Substitutions in a minibinder against the copper chaperone PCu(A)C

The target is PCu(A)C from the Alteromonas/Salinimonas group, possibly one domain of it: MLRACSVIASVWLCSSLLTGAYASQPASAIEFERPYFAAGFDLATTAAGYARLHNLTNTHVHITHISVPEHIAKGASLHRSVSADNMVKMQKLADGLTLKPDAQLTFETGGYHVMLHNLTRPLEVGTKVPVTFHFRAQRSQQVNFSVHQLDNGGHQHHHE

The starting design is a 64-residue minibinder: QERVFLPDLGNPEDIQRLLELDEREGLFSRRSRRRLRRARRASQRAIDAGEDDTYYAPSEVERR

Predicted starting complex, target first:
Amino acid sequence: MLRACSVIASVWLCSSLLTGAYASQPASAIEFERPYFAAGFDLATTAAGYARLHNLTNTHVHITHISVPEHIAKGASLHRSVSADNMVKMQKLADGLTLKPDAQLTFETGGYHVMLHNLTRPLEVGTKVPVTFHFRAQRSQQVNFSVHQLDNGGHQHHHE
Amino acid sequence: QERVFLPDLGNPEDIQRLLELDEREGLFSRRSRRRLRRARRASQRAIDAGEDDTYYAPSEVERR
């Protein structure tokens, strides 16, 4: 009967080790909310993508560049826009983009955005585009952007 | 009519294709077509000046 107590104790220890051995997956440095590309018109060779970004860390996070699979587009880059005389001037962020600790930044029309260049074919609504965000000091982060039909401004709005 | 936000569309060839589509389908107001043509010319001037990473687009257009 003494060996039965030892066997029970050994099983209990093994169960404790298995419970303690699980490592949580590392949290992503940037949270991407509602990442999407607006589907362009037929024959468009560029596309703009948007999301809300949140730096979940207590450090500065610097995005150096972005990339997409070559079968989707020949290039991808971050741009920012400034308003000028009823036009939008769009410029590539050649030095990348820094988010301060806990900062939130919204990519939106007329602001910051992802740009795809030289699409191999039009983006199809309901598909996903994997965008890789490259960082100076962290592992890259791949984010699936959904392709949406752009709202033509005909959605519901009641003036109250 | 209805306001439409175009996705940040500055490539002059894409704007030209959109204008050709509008000619067939009557998508935009005359003022909006003028804004599109102006943006296309501004983007082409930037390209011709060697500013390949700079594009211009209309801030908004009105749908018919």

Binder residues 55 to 59 pair backbone to backbone with the target stretch from N86 to M90. The binder's first helix lies against the target loop from F41 to T46, its second helix reaches target M87, and its loop around positions 7 and 8 meets target A38, Y50 and H113. All structures and all effects on binding here are computed, and none is measured. Each trial alters the running best, which begins as the starting design.

Trial 1 changes D to R at position 14 and D to A at position 53. Binder D14, in the first helix, hydrogen bonds to target T45 and T46, while loop residue D53 touches target K92. Computationally, this binder binds very unfavorably compared with the running best. No reliable bound arrangement emerges, so new contacts cannot be read. A long, positive arginine probably cannot replace aspartate as a hydrogen bond acceptor, although position 53 may share the blame.

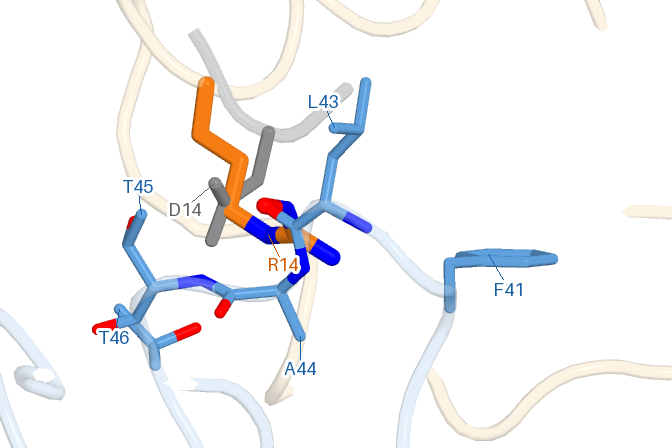
Position 14, D to R, near target F41, T45 and T46, with the old side chain gray, the new one orange and target residues blue. Only one of the repeated predictions is pictured each time, with dashes for its possible hydrogen bonds; some don't hold up in repeat predictions, and the text doesn't count them.

Trial 2 changes R to L at position 35, in the second helix, where the arginine has no lasting target contact. Predicted binding improves, and this becomes the running best. L35 settles against target M87, which binder A39 now also touches as binder Y56 lets go. Leucine likely gives the greasy methionine a better partner than a charged side chain does.

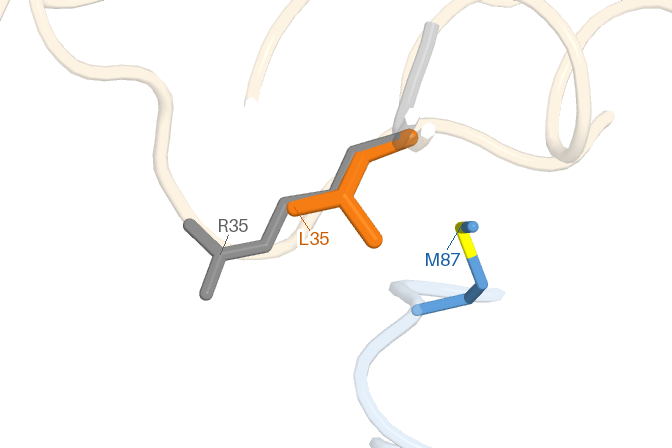
Position 35, R to L, beside target M87.

Trial 3 changes P to F at loop position 7, where the proline rests on target A38. In the model, this leaves the binder no more or less sticky, and it is not kept. The phenylalanine reaches target V88, T109 and G110 instead, while binder D8 loses its hydrogen bond to G110. The new contacts seem to offset the lost ones.

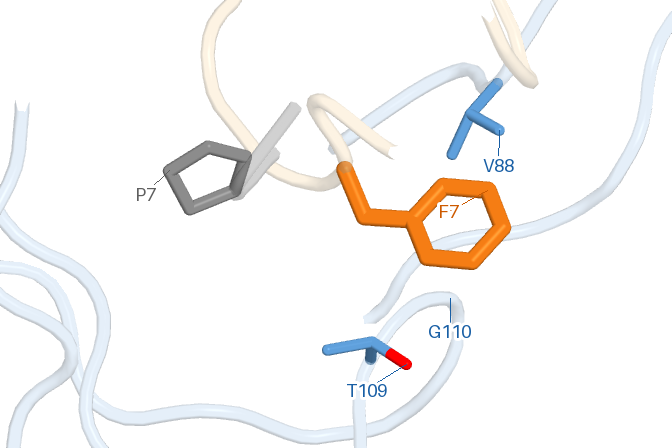
Position 7, P to F, with target V88, T109 and G110 and the old binder overlaid on the new pose.

Trial 4 changes R to P at position 63 and R to Q at position 64, at the binder's C-terminus. R63 touches target H155, and R64 has no regular partner. The variant should bind about as well as the running best, which stays. Neither new residue holds the target, suggesting that this end contributes little.

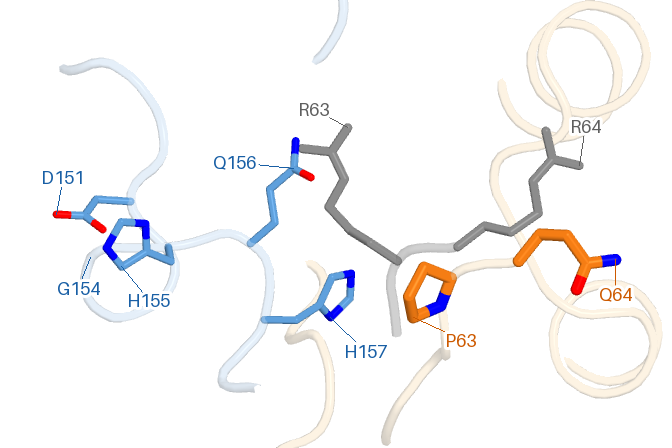
Positions 63, R to P, and 64, R to Q, near target H155, Q156 and H157.

Trial 5 changes E to S at position 2 and R to Y at position 17. Binder E2, in the first strand, grazes the target's C-terminal tail, and R17, in the first helix, lies across target F41 and L43. Computationally, the variant binds comparably to the running best and is set aside. S2 has no lasting contact, and Y17 keeps only L43. An aromatic ring can apparently stand in for arginine's long carbon chain here.

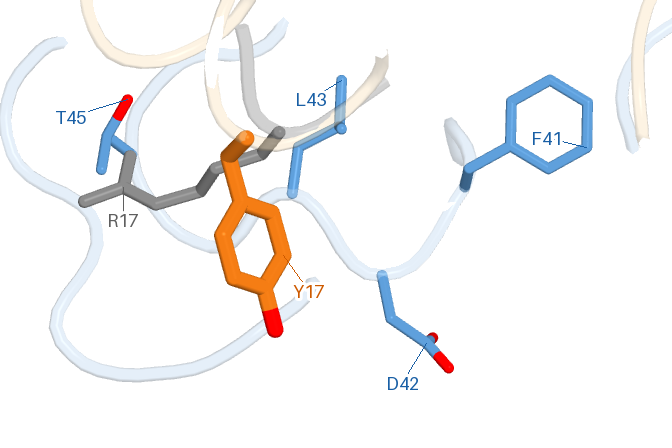
Position 17, R to Y, beside target F41 and L43.

Trial 6 changes E to D at position 2 and D to T at position 8. Binder E2 only brushes the target's tail, whereas loop residue D8 hydrogen bonds to target Y50, H113 and the G110 backbone. Predicted binding remains comparable, so the running best is unchanged. D2 finds no partner, and T8 trades those hydrogen bonds for contact with target A48, M90, H113 and M115. The aspartate's bonds may only just repay the cost of taking its charge out of water.

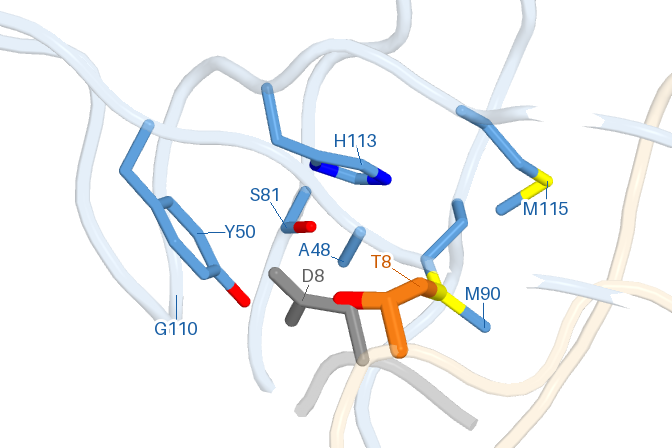
Position 8, D to T, among target A48, Y50, M90, H113 and M115.

Trial 7 changes D to G at position 8 and S to A at position 59. Binder D8 has the hydrogen bonds just described, and S59, just past the second strand, bonds to the backbone of target N86. In the model, the pair makes the binder stickier, and both substitutions are carried forward. G8 forms a backbone hydrogen bond to target T46, A59 keeps the backbone pairing and nestles against N86, and binder Y55 gains target H117. Glycine may let the loop sit closer, but the credit cannot be divided.

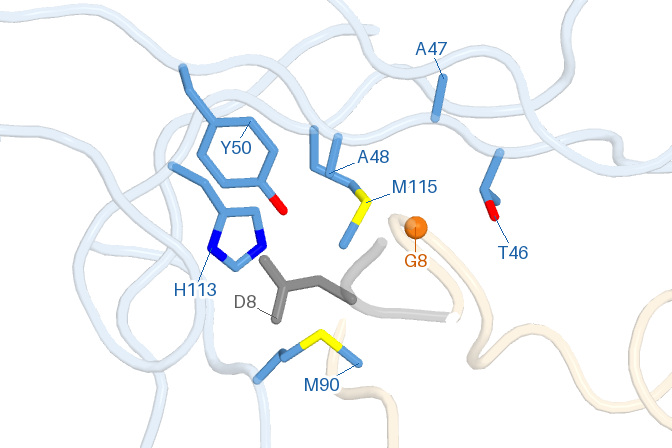
Position 8, D to G, with target T46, Y50 and H113.

Trial 8 changes A to I at position 39 and A to G at position 59. Binder A39, in the second helix, touches target M87, and A59 pairs with target N86. The variant should bind far less tightly than the running best and is dropped. I39 still meets M87, but G59 loses the N86 pairing and only skims target V88. A flexible glycine may fray the end of the paired strand, or the bulkier isoleucine may crowd M87.

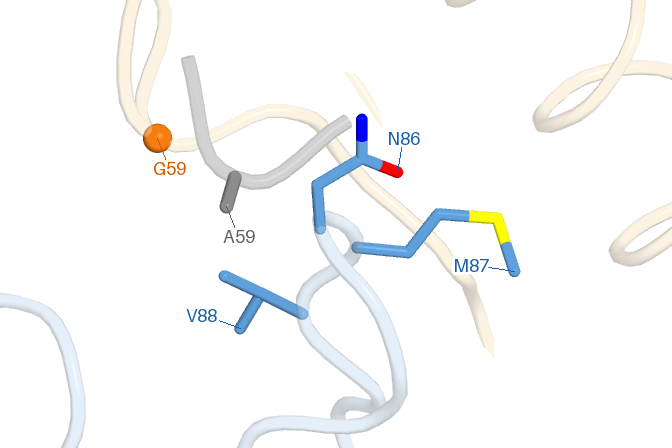
Position 59, A to G, beside target N86, M87 and V88.

Trial 9 changes E to R at position 2 and F to Q at position 5. Binder E2 grazes target N152 and G153, and loop residue F5 leans on target T109. Computationally, this binder compares favorably with the running best and replaces it. R2 lies against target Q156, and Q5 hydrogen bonds to T109. Binder P7 also gains T109, and binder D53 forms a salt bridge with target K92. Arginine's reach and an amide facing the threonine hydroxyl are both plausible contributors.

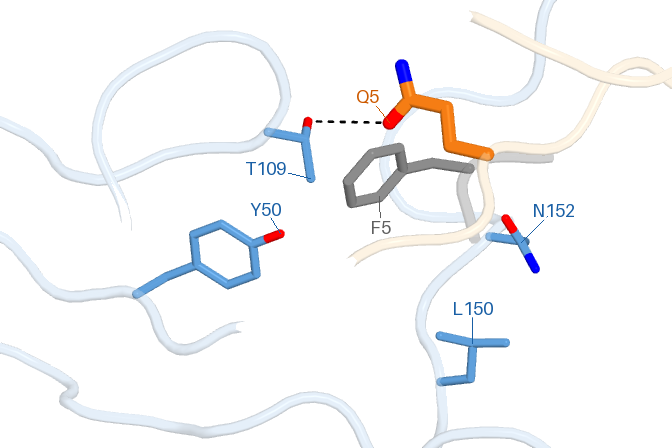
Position 5, F to Q, near target Y50, T109 and L150.

Trial 10 changes D to N at position 53 and T to D at position 54, in the loop before the second strand. Binder D53 holds the salt bridge to target K92, and T54 touches target K89. Predicted binding deteriorates, and neither is kept. N53 gives up that bridge but hydrogen bonds to target H117, while D54 makes a new bridge to K89. Losing the charge pairing with K92 may matter, but with these gains the contacts do not clearly explain the decline.

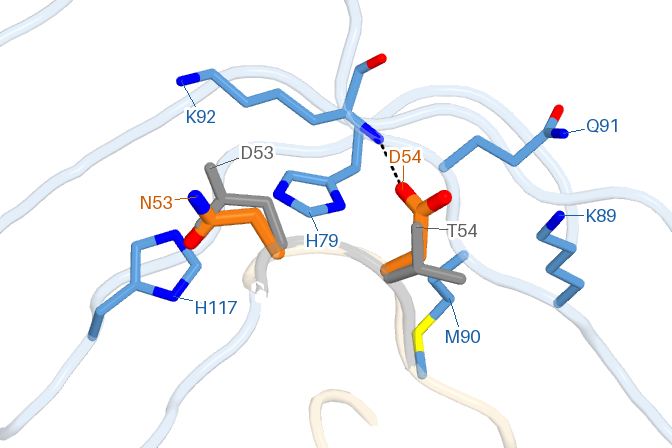
Positions 53, D to N, and 54, T to D, with target K89, K92 and H117.

Trial 11 changes P to A at position 7. The proline now sits among target A38, Y50, T109 and L150. In the model, this renders the binder less sticky, so proline stays. Alanine makes only faint contact, and binder D53 loses its bridge to target K92. Since the larger phenylalanine was tolerated in an earlier design, the likely problem is too little nonpolar surface.

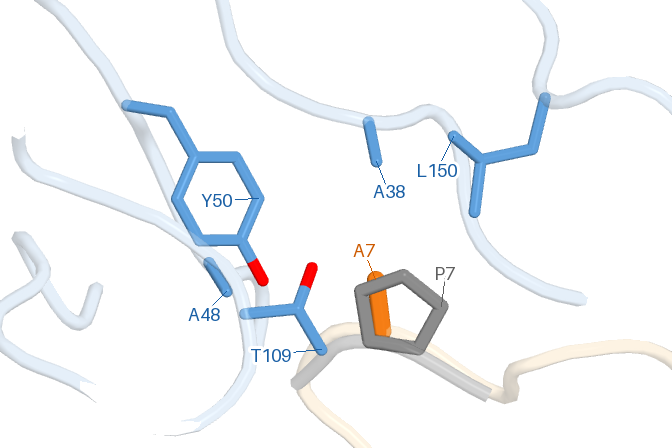
Position 7, P to A, among target A38, Y50, T109 and L150.

Trial 12 changes Q to T at position 5 and E to S at position 60. Binder Q5 hydrogen bonds to target T109, and loop residue E60 has no lasting contact. The variant should bind about as well as the running best and is not adopted. T5 hydrogen bonds to target N152 instead, and S60 remains free. Position 5 seems able to use either polar partner.

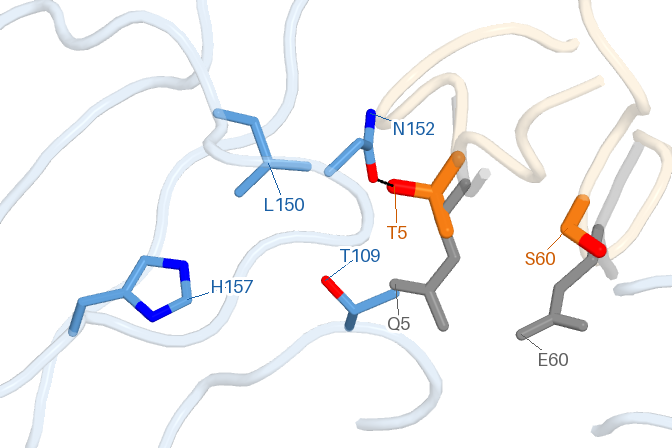
Positions 5, Q to T, and 60, E to S, with target T109, N152 and H157.

Trial 13 changes L to M at position 9 and R to V at position 38. Binder L9, in a loop, brushes target F41, T46 and M90, and R38, in the second helix, lies on target M87. Computationally, the variant binds comparably to the running best, which stands. M9 meets F41 more firmly, and V38 keeps M87. Position 38 probably supplies nonpolar contact, for which its charge is unnecessary.

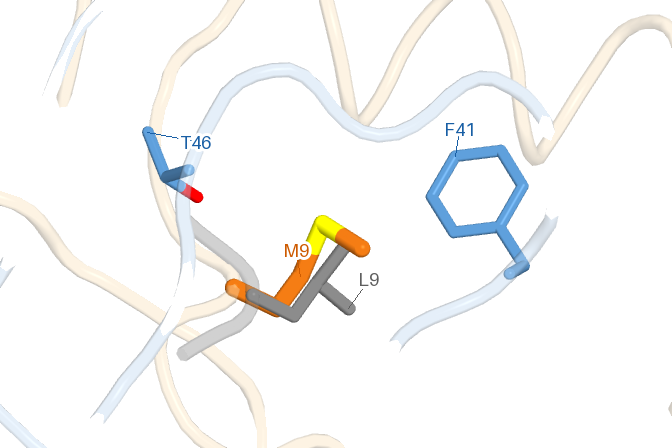
Position 9, L to M, near target F41 and T46.

Trial 14 changes D to S at position 14 and L to K at position 35. Binder D14 touches target F41 and A44 and hydrogen bonds to T45 and the T46 backbone, while L35 rests on target N86. Predicted binding deteriorates sharply, and the pair is discarded. S14 bonds only to T45, K35 holds nothing, and binder A39 leaves target M87. Serine seems too short to span the loop, and lysine restores the charge removed in trial 2, so both may hurt.

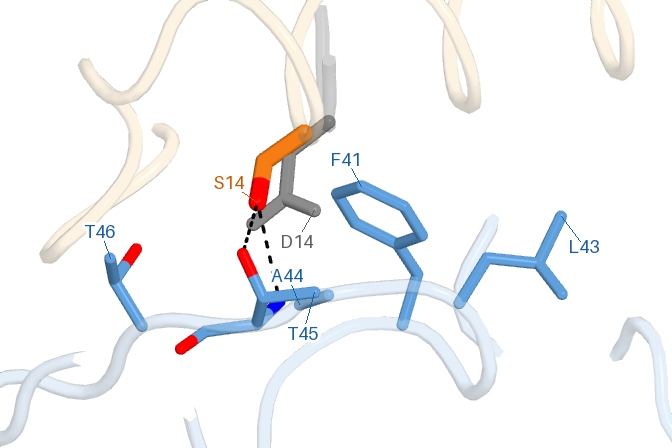
Position 14, D to S, beside target A44, T45 and T46.

Trial 15 changes L to N at position 6 and D to I at position 14. Binder L6, in a loop, has no regular partner, and D14 is bonded to target T45 and T46. In the model, the binder becomes much less sticky, and the running best stays. N6 only skims the target, and I14 touches target A44 with no hydrogen bonds. Arginine, serine and isoleucine at 14 all accompany large drops, which points to the carboxylate, though each came with another substitution.

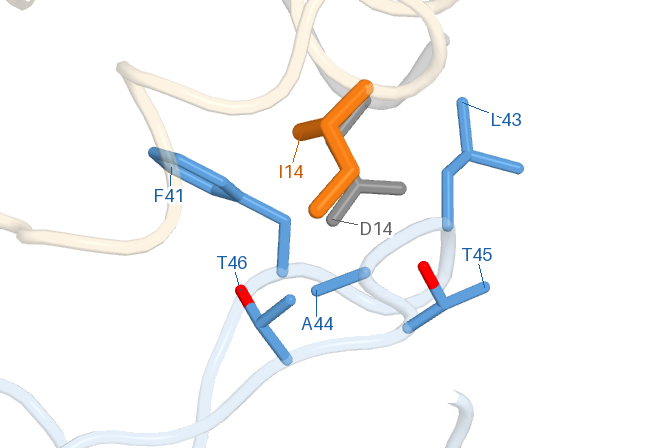
Position 14, D to I, beside target A44, T45 and T46.

Trial 16 changes V to N at position 4 and P to Y at position 7. Binder V4, in the first strand, touches target N152, and P7 lies among target A38, Y50, T109 and L150. The variant should bind less tightly than the running best and is not kept. N4 loses contact, Y7 retains only T109, and binder Q5 loses its hydrogen bond. Given the phenylalanine result, ring size alone is an unlikely cause; the hydroxyl or the loss of valine may be responsible.

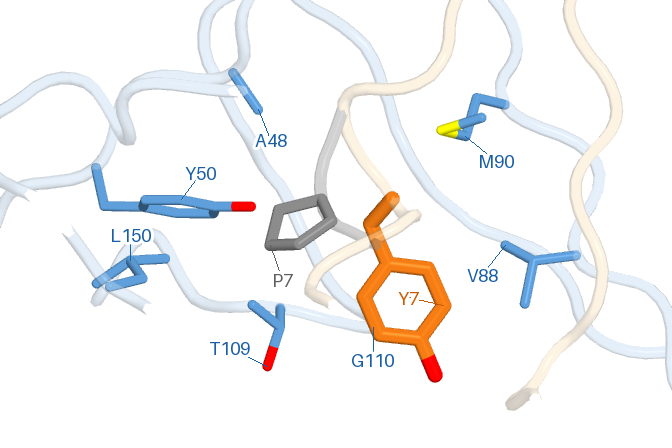
Position 7, P to Y, with target Y50, T109 and L150.

Trial 17 changes D to K at position 53 and A to K at position 57. Binder D53 bridges to target K92 and bonds through its backbone to target H79, while A57, in the second strand, pairs with target V88. Computationally, this binder compares favorably with the running best and takes its place. K53 lies along target K92 and H117, and binder D52 takes over the salt bridge. K57 keeps the backbone pairing and covers target V88 and M90, as binder Y55 loses side-chain contact with M90 and M115. The lysines' long carbon chains plausibly help, though neither is tested alone.

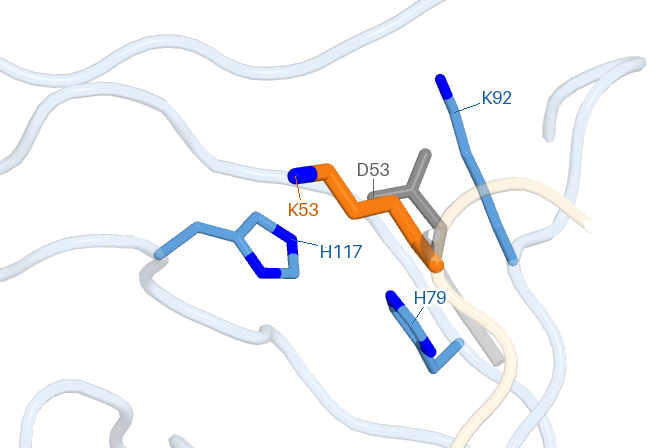
Position 53, D to K, near target H79, K92 and H117.

That design is the overall best, predicted to bind far better than the start and with a confidently modelled interface. It carries E to R at 2, F to Q at 5, D to G at 8, R to L at 35, D to K at 53, A to K at 57 and S to A at 59.

Its sequence is: QRRVQLPGLGNPEDIQRLLELDEREGLFSRRSRRLLRRARRASQRAIDAGEDKTYYKPAEVERR

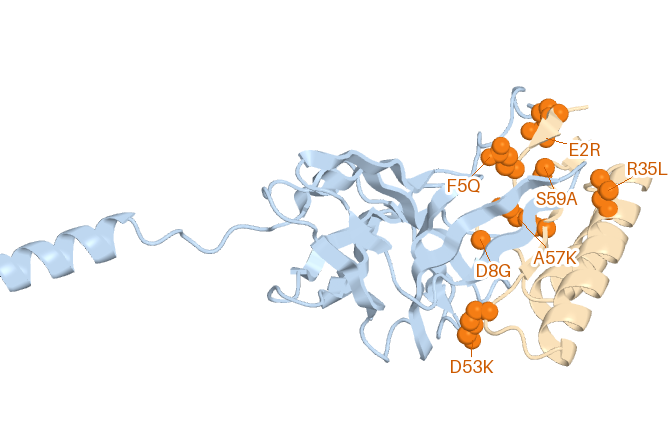
The final complex, with the target pale blue, the binder pale orange and side chains that differ from the start as orange spheres.

Against this target, the predictions favor a binder whose residues 55, 57 and 59 pair by backbone with target M90, V88 and N86, and whose aspartate at 14 hydrogen bonds to target T45 and T46. They favor nonpolar cover for target M87, most clearly leucine at binder 35, and proline at binder 7 against target A38, Y50 and L150. Binder R17 and L18 cover target F41 throughout the run's starting and final designs.

With less certainty, because these substitutions came in pairs, they favor arginine at binder 2, a polar residue at 5, glycine at 8, alanine at 59, and lysines at 53 and 57 with an acidic neighbor facing target K92. They disfavor replacing D14, a positive charge at 35, alanine at 7, and the combination of isoleucine at 39 with glycine at 59. Binder positions 60, 63 and 64 appear to matter little.